Nanobody variants against Roseivirga phosphoglycerate mutase

Target, phosphoglycerate mutase from an unclassified Roseivirga: MKRIALLLFISALAINVNAQTDVTTFILVRHAEKSKDDPRDPSLSEEGIKRAESLNKILMQADIAALYSTPYKRTKSTVQPIADAKGLEINIYDPRSADFLKDIMEKHKGKTVVISGHSNTTPLVANLLTGSDQFKQLSEDDYSKIYMVSVSEIGKGTATILTY

Starting nanobody, numbered sequentially along the chain: QVQLVESGGGLVQPGGSLRLSCAASRSNSIFPIMGWYRQAPGKERESVASHGYFGSTKYADSVKGRFTISRDNAKNTVYLQMNSLKPEDTAVYYCTTKDPVDGSLSWGQGTQVTVSS

Predicted starting complex, target first:
Amino acid sequence: MKRIALLLFISALAINVNAQTDVTTFILVRHAEKSKDDPRDPSLSEEGIKRAESLNKILMQADIAALYSTPYKRTKSTVQPIADAKGLEINIYDPRSADFLKDIMEKHKGKTVVISGHSNTTPLVANLLTGSDQFKQLSEDDYSKIYMVSVSEIGKGTATILTY
Amino acid sequence: QVQLVESGGGLVQPGGSLRLSCAASRSNSIFPIMGWYRQAPGKERESVASHGYFGSTKYADSVKGRFTISRDNAKNTVYLQMNSLKPEDTAVYYCTTKDPVDGSLSWGQGTQVTVSS
Repeated sequence: MKRIALLLFISALAINVNAQTDVTTFILVRHAEKSKDDPRDPSLSEEGIKRAESLNKILMQADIAALYSTPYKRTKSTVQPIADAKGLEINIYDPRSADFLKDIMEKHKGKTVVISGHSNTTPLVANLLTGSDQFKQLSEDDYSKIYMVSVSEIGKGTATILTY
Repeated sequence: QVQLVESGGGLVQPGGSLRLSCAASRSNSIFPIMGWYRQAPGKERESVASHGYFGSTKYADSVKGRFTISRDNAKNTVYLQMNSLKPEDTAVYYCTTKDPVDGSLSWGQGTQVTVSS
């Protein structure tokens, strides 16, 4: 009687522990500082390169499962140091698509992903994950924000903003 | 290419009401901001109202308290309820969406609203 009850409690606890691993962490950044070498697709400036290296240092101990970028040099280059250090590919996403966050969640549920975007698209992704309109377009000179969003269900995430 | 289809315009007496609607036709897309502009004869286009995806709203001072913007995300449709209409509200009303990447506006063909006694 007592031994059977203990095994049932262990099984119930194991089920609950598995449910707790379904929190997905989204780390959202705008691309780092850009140069003026190409008006349509500028590369990172010297300051931007240093910022991308700083981002990698900040995230060095994080277990990053995937990297996502829009198809621009500056957004890809912002996460390139992380890609090199962790042996990860940079996946391309379309922030206009209704499906990209669902696709990321299906692929990386319970894990941590980094998403590189733009002054308007990075707060948009934070809004979509949190189900809010609270995050505004970043000012043109603000490259310093990290949005950390913990998500069990898209539209119900909780955001913390850091500065680097 | 976003297609925007407005409806609901017409001729109404001062103090009357109209309800405009606008559907965006591009499938599988998020429209983070949808809104309305208007252009009266001889004037520049002006913003009237905008609606965020999750319920935030913004109104021009000239329409506050009289106009209400609402949105149905499942239908990608935005509505403008226009009450207590004045002759000054006479204009072509344009539905808009804002591109989430480059910030450019897409425009519908416009629907005429005429407030006349």

All structures and outcomes were computed, and none was measured experimentally.

Variant 1 carried G52→S and V101→L. With the starting design as the baseline, the pair raised predicted affinity. In CDR2, G52 had only grazed target D133, whereas serine hydrogen-bonded to it. In CDR3, leucine kept valine's contacts with target P95, R96 and N120 and also reached H118 and T121. Binder F54, G55 and S56 lost their backbone hydrogen bonds to D133. The added hydroxyl, the longer hydrophobic side chain or both may have outweighed that loss. This variant became the incumbent.

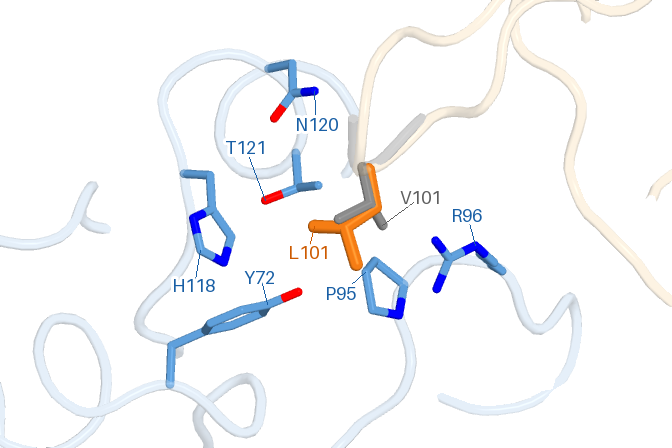
V101→L among target Y72, P95, R96, H118, N120 and T121, with the old side chain gray, the new one orange and target residues blue. These views use one predicted model apiece and draw its polar contacts as dashes; the description keeps to bonds found in a majority of the models.

Variant 2 combined F54→A and S56→N. Predicted binding deteriorated sharply. In the incumbent's CDR2, F54 lay against target N127, L128, G131, S132 and D133, and S56 hydrogen-bonded to D133. The variant could not be placed reliably on the target. Trimming the ring to a methyl group plausibly removed too much contact surface, although the asparagine could also have been responsible. Neither mutation was kept.

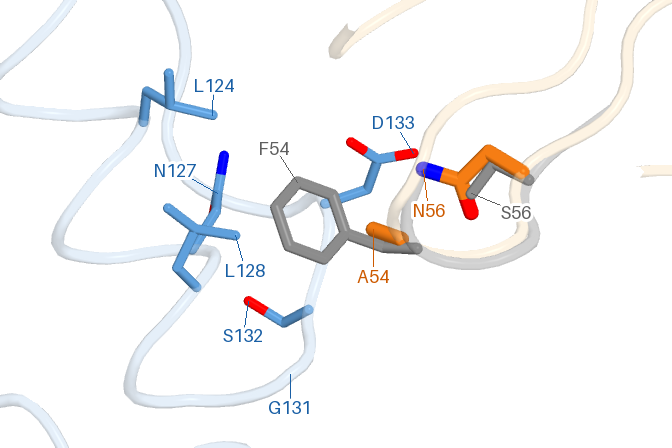
F54→A and S56→N, overlaid on the incumbent's pose, near target N127, L128 and G131 to D133.

Variant 3, P100→M, seemed to hurt modelled binding. The CDR3 proline rested against target R96, with a backbone hydrogen bond to N120. Methionine kept both interactions and added target P95, T121 and L124. Binder I30 gained contact with target S97, but binder L101 lost H118. The longer side chain may have displaced its neighbour, so touching more residues brought no benefit. Proline stayed.

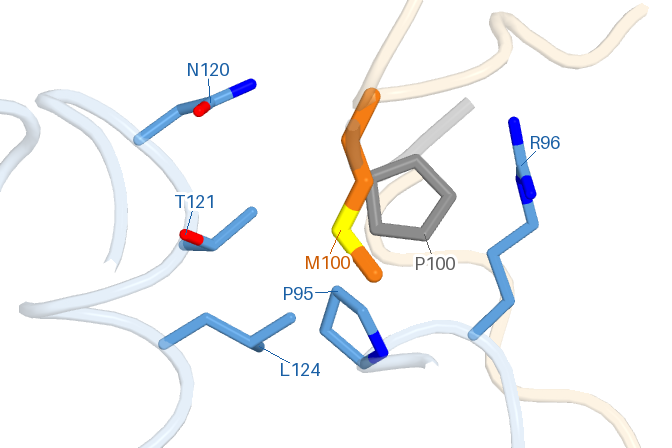
P100→M with target P95, R96, N120, T121 and L124.

Variant 4 carried S29→T and L101→M; relative to the incumbent, predicted binding persisted about unchanged. At CDR1 position 29, serine and threonine alike only brushed target R96 and A98. M101 retained target P95, R96, H118 and N120 and exchanged T121 for Y72, while binder P100 lost its backbone hydrogen bond to N120. This looked like an even trade between similarly sized hydrophobic side chains, and the incumbent stood.

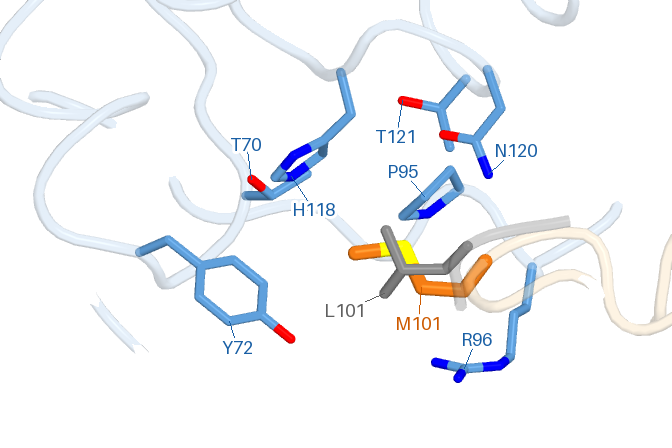
L101→M with target Y72, P95, R96, H118, N120 and T121.

Variant 5 was N28→L, which I judged a heavy loser for predicted binding. This CDR1 asparagine had hydrogen-bonded to target D99, and with leucine the model gave no dependable complex. Leucine is close in size but its side chain cannot form hydrogen bonds, so it probably made a poor neighbour for the carboxylate. N28 was retained.

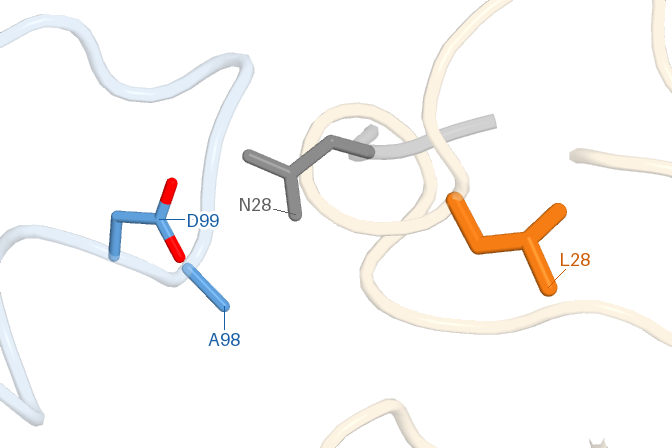
N28→L beside target A98 and D99.

Variant 6, D102→G, amounted to a large downgrade in predicted binding. D102 in CDR3 had formed a salt bridge with target R96, and the glycine variant had no well-defined placement. Loss of the charge pair was the simplest explanation, though glycine might also have loosened the loop. The aspartate stayed.

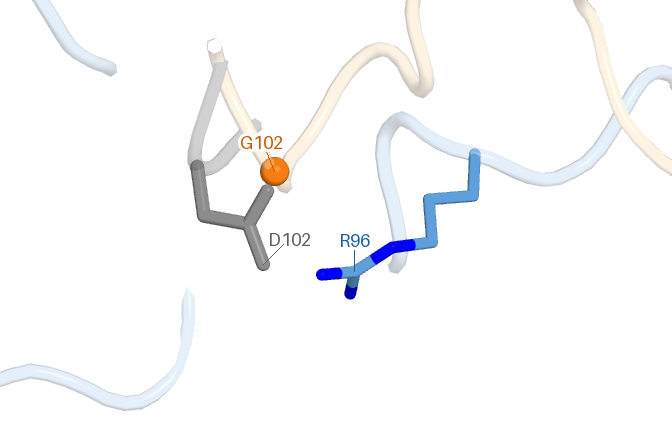
D102→G, overlaid on the incumbent's pose, with target R96.

Variant 7 was F54→V. Against the incumbent, it raised predicted affinity. Valine gave up the ring's contact with target N127 but still met L128, G131, S132 and D133. This patch apparently needed no aromatic ring, and a branched aliphatic group may have fitted the target loop more comfortably. V54 entered the incumbent.

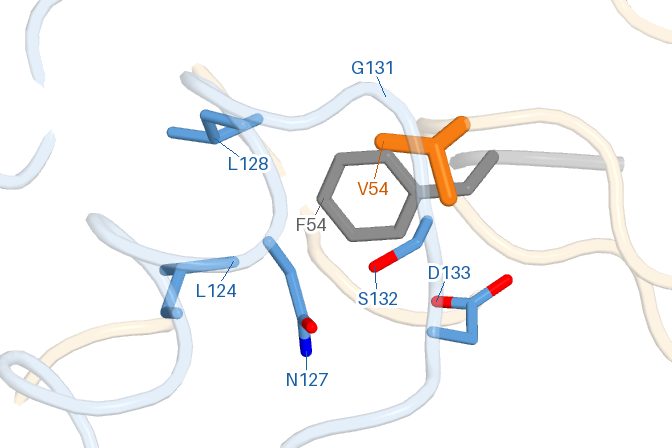
F54→V with target L124, N127, L128 and G131 to D133.

Variant 8 paired N28→Y with S52→N. Computed binding deteriorated greatly. N28 had made a backbone-to-backbone hydrogen bond with target A98 as well as its bond to target D99, and S52 had bonded to target D133. No trustworthy arrangement emerged for the variant. Both mutations enlarged small hydrogen-bonding residues and could have spoiled their geometry, but their effects were not separable. Both were dropped.

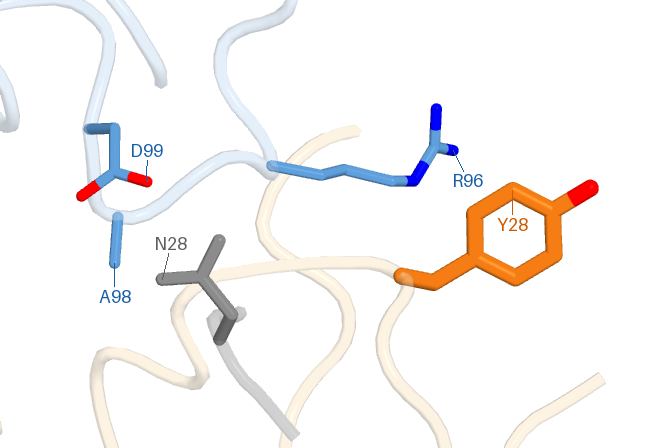
N28→Y, overlaid on the incumbent's pose, with target R96, A98 and D99.

Variant 9, Y53→M, appeared to weaken predicted binding. Either side chain at this CDR2 position touched target L128. The differences lay elsewhere: binder V54 lost its own contact with L128, and binder L101 lost target H118. The rigid ring may have helped seat the binder in a way that flexible methionine did not. Y53 remained.

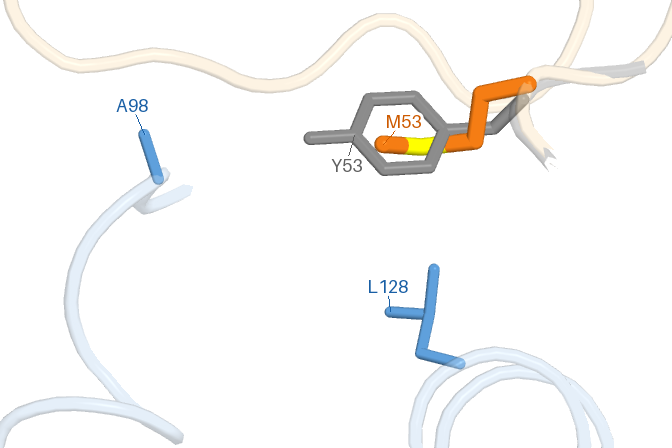
Y53→M with target A98 and L128.

Variant 10 carried R26→Y; relative to the incumbent, modelled binding deteriorated. R26 in CDR1 had sat near target R96, bringing two positive charges together. Tyrosine removed that apparent repulsion but made no lasting contact with the target. The contacts did not explain the decline, and arginine was kept.

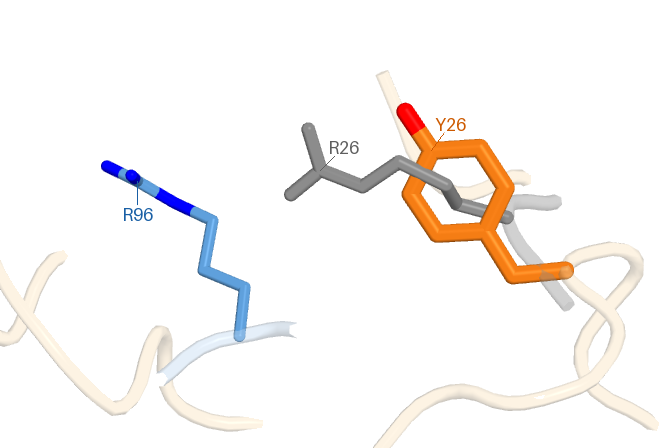
R26→Y with target R96.

Variant 11 joined I30→M and D102→Y, and I counted it a major loss for predicted binding. In CDR1, methionine preserved the backbone hydrogen bond to target R96 and the contact with A98, trading S97 for L124 and L128. Y102 leaned against R96 in place of the salt bridge, and binder L101 lost target H118. Given the result of D102→G, the missing charge was a likely cause, though methionine was never tested alone. The incumbent was unchanged.

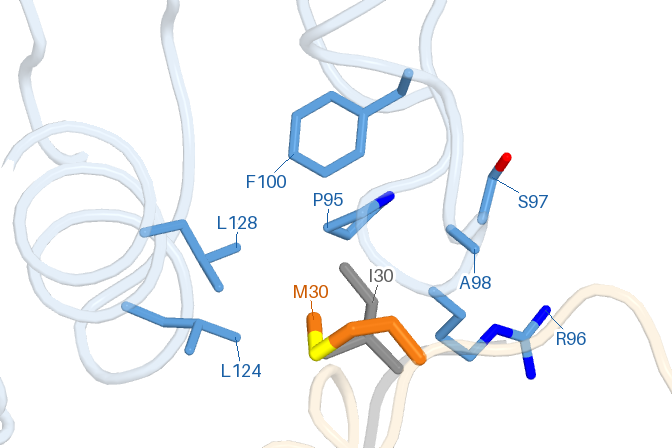
I30→M with target R96, S97, A98, L124 and L128.

Variant 12, I30→L with V54→L, came out as an upgrade to predicted binding. L30 held the backbone bond to target R96 and the contact with A98, and exchanged polar S97 for hydrophobic L128. L54 kept all of valine's partners and regained target N127, while binder L101 picked up target Y72. Closer hydrophobic packing around L128 could have explained the gain, but neither leucine could be credited separately. Both were carried forward.

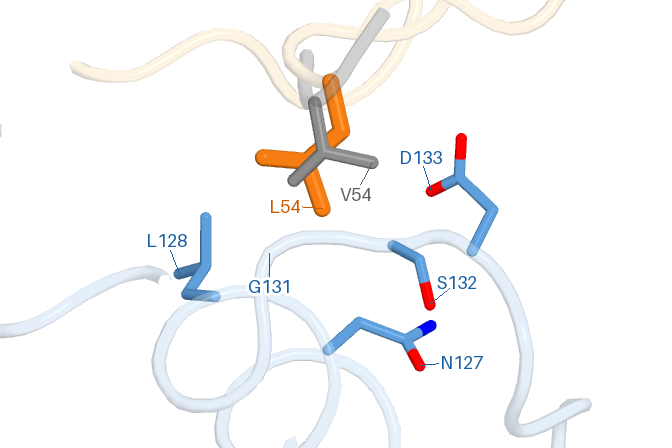
V54→L with target N127, L128, G131, S132 and D133.

Variant 13 was L30→A. With the new incumbent as the baseline, it lowered predicted affinity steeply. Leucine had spanned target A98 and L128 while its backbone bonded to R96, and the alanine variant's position on the target was uncertain. Alanine has the same backbone groups, which suggested that the hydrophobic side chain was needed to anchor this stretch of CDR1. L30 stayed.

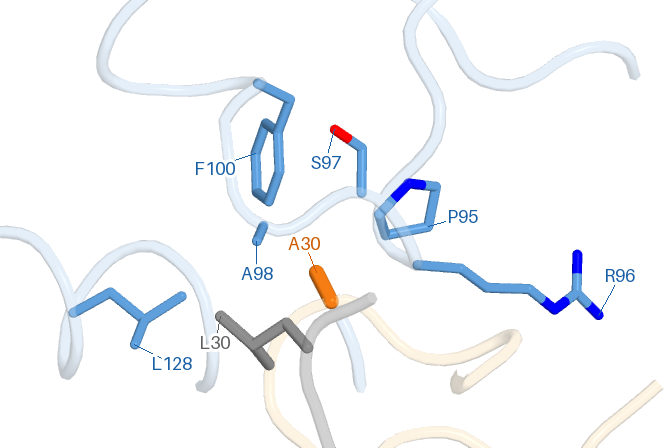
L30→A, overlaid on the incumbent's pose, with target R96, S97, A98 and L128.

Variant 14 combined L30→F and P100→D. Modelled binding deteriorated severely. No reliable complex remained to show what became of L30's contacts with target R96, A98 and L128, or P100's with target R96 and N120. The ring may have been too bulky, or the aspartate may have been costly to bury, even near an arginine. Neither mutation was adopted.

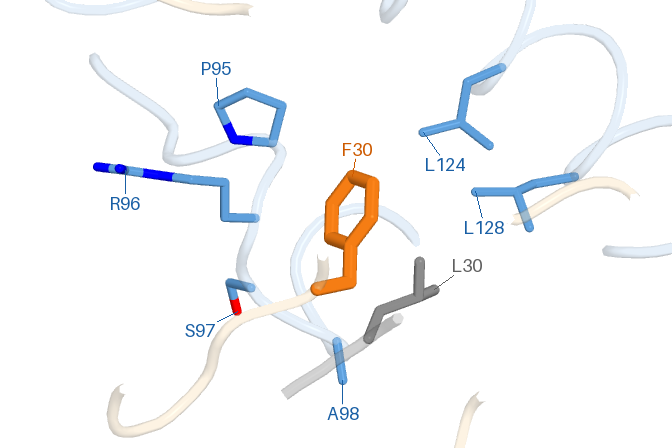
L30→F with target R96, S97, A98, L124 and L128.

Variant 15, P100→A, seemed to help predicted binding. Alanine stayed against target R96 but lacked proline's backbone hydrogen bond to target N120, so the contacts alone did not account for the gain. A small, uncharged residue free of proline's ring constraint may have let CDR3 settle better, a reading consistent with the methionine and aspartate variants. A100 joined the incumbent.

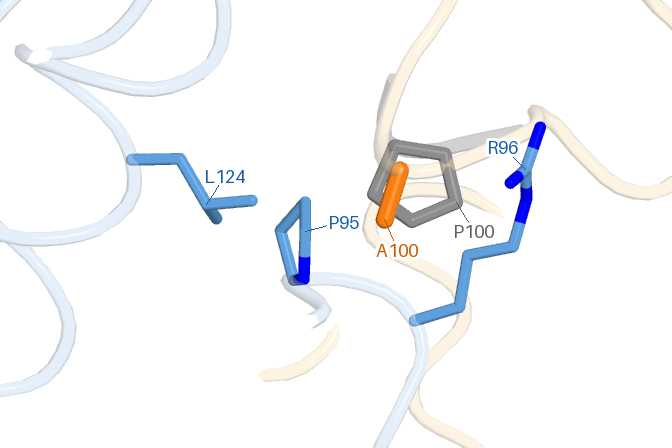
P100→A with target P95, R96 and L124.

The best design overall was variant 15, with predicted binding far better than that of the start and a confidently modelled interface. Its net mutations were I30→L, G52→S, F54→L, P100→A and V101→L.

Final sequence: QVQLVESGGGLVQPGGSLRLSCAASRSNSLFPIMGWYRQAPGKERESVASHSYLGSTKYADSVKGRFTISRDNAKNTVYLQMNSLKPEDTAVYYCTTKDALDGSLSWGQGTQVTVSS

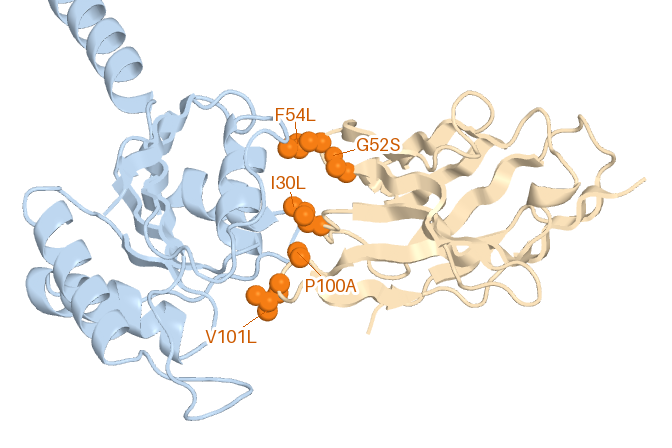
The final complex, with the target pale blue, the binder pale orange and side chains that differ from the start as orange spheres.

The predictions favored a binder that surrounded target R96, with salt bridges from binder D99 and D102, a backbone hydrogen bond from position 30, and nonpolar contact from positions 100 and 101. Alanine did best of the residues tried at 100. At 101, leucine reached target T70, Y72 and P95 in the final model, and methionine had appeared comparable.

Around target L128, the predictions favored hydrophobic cover from binder L30, Y53 and a branched aliphatic residue at 54, with binder P32 against nearby target L124. At the target's aspartates they favored small hydrogen-bonding side chains: binder N28 for target D99, and binder S52 and S56 for target D133.

Single mutations argued against glycine in place of the acid at binder position 102, alanine at 30, leucine at 28, methionine at 53 or 100, and tyrosine at 26. F54→A, S56→N, N28→Y, S52→N, I30→M, D102→Y, L30→F and P100→D fared badly but were tried only in pairs, so each was a less certain warning. Overall, the predictions favored adjusting the size and shape of nonpolar side chains while preserving the salt bridges and the polar partners of those aspartates.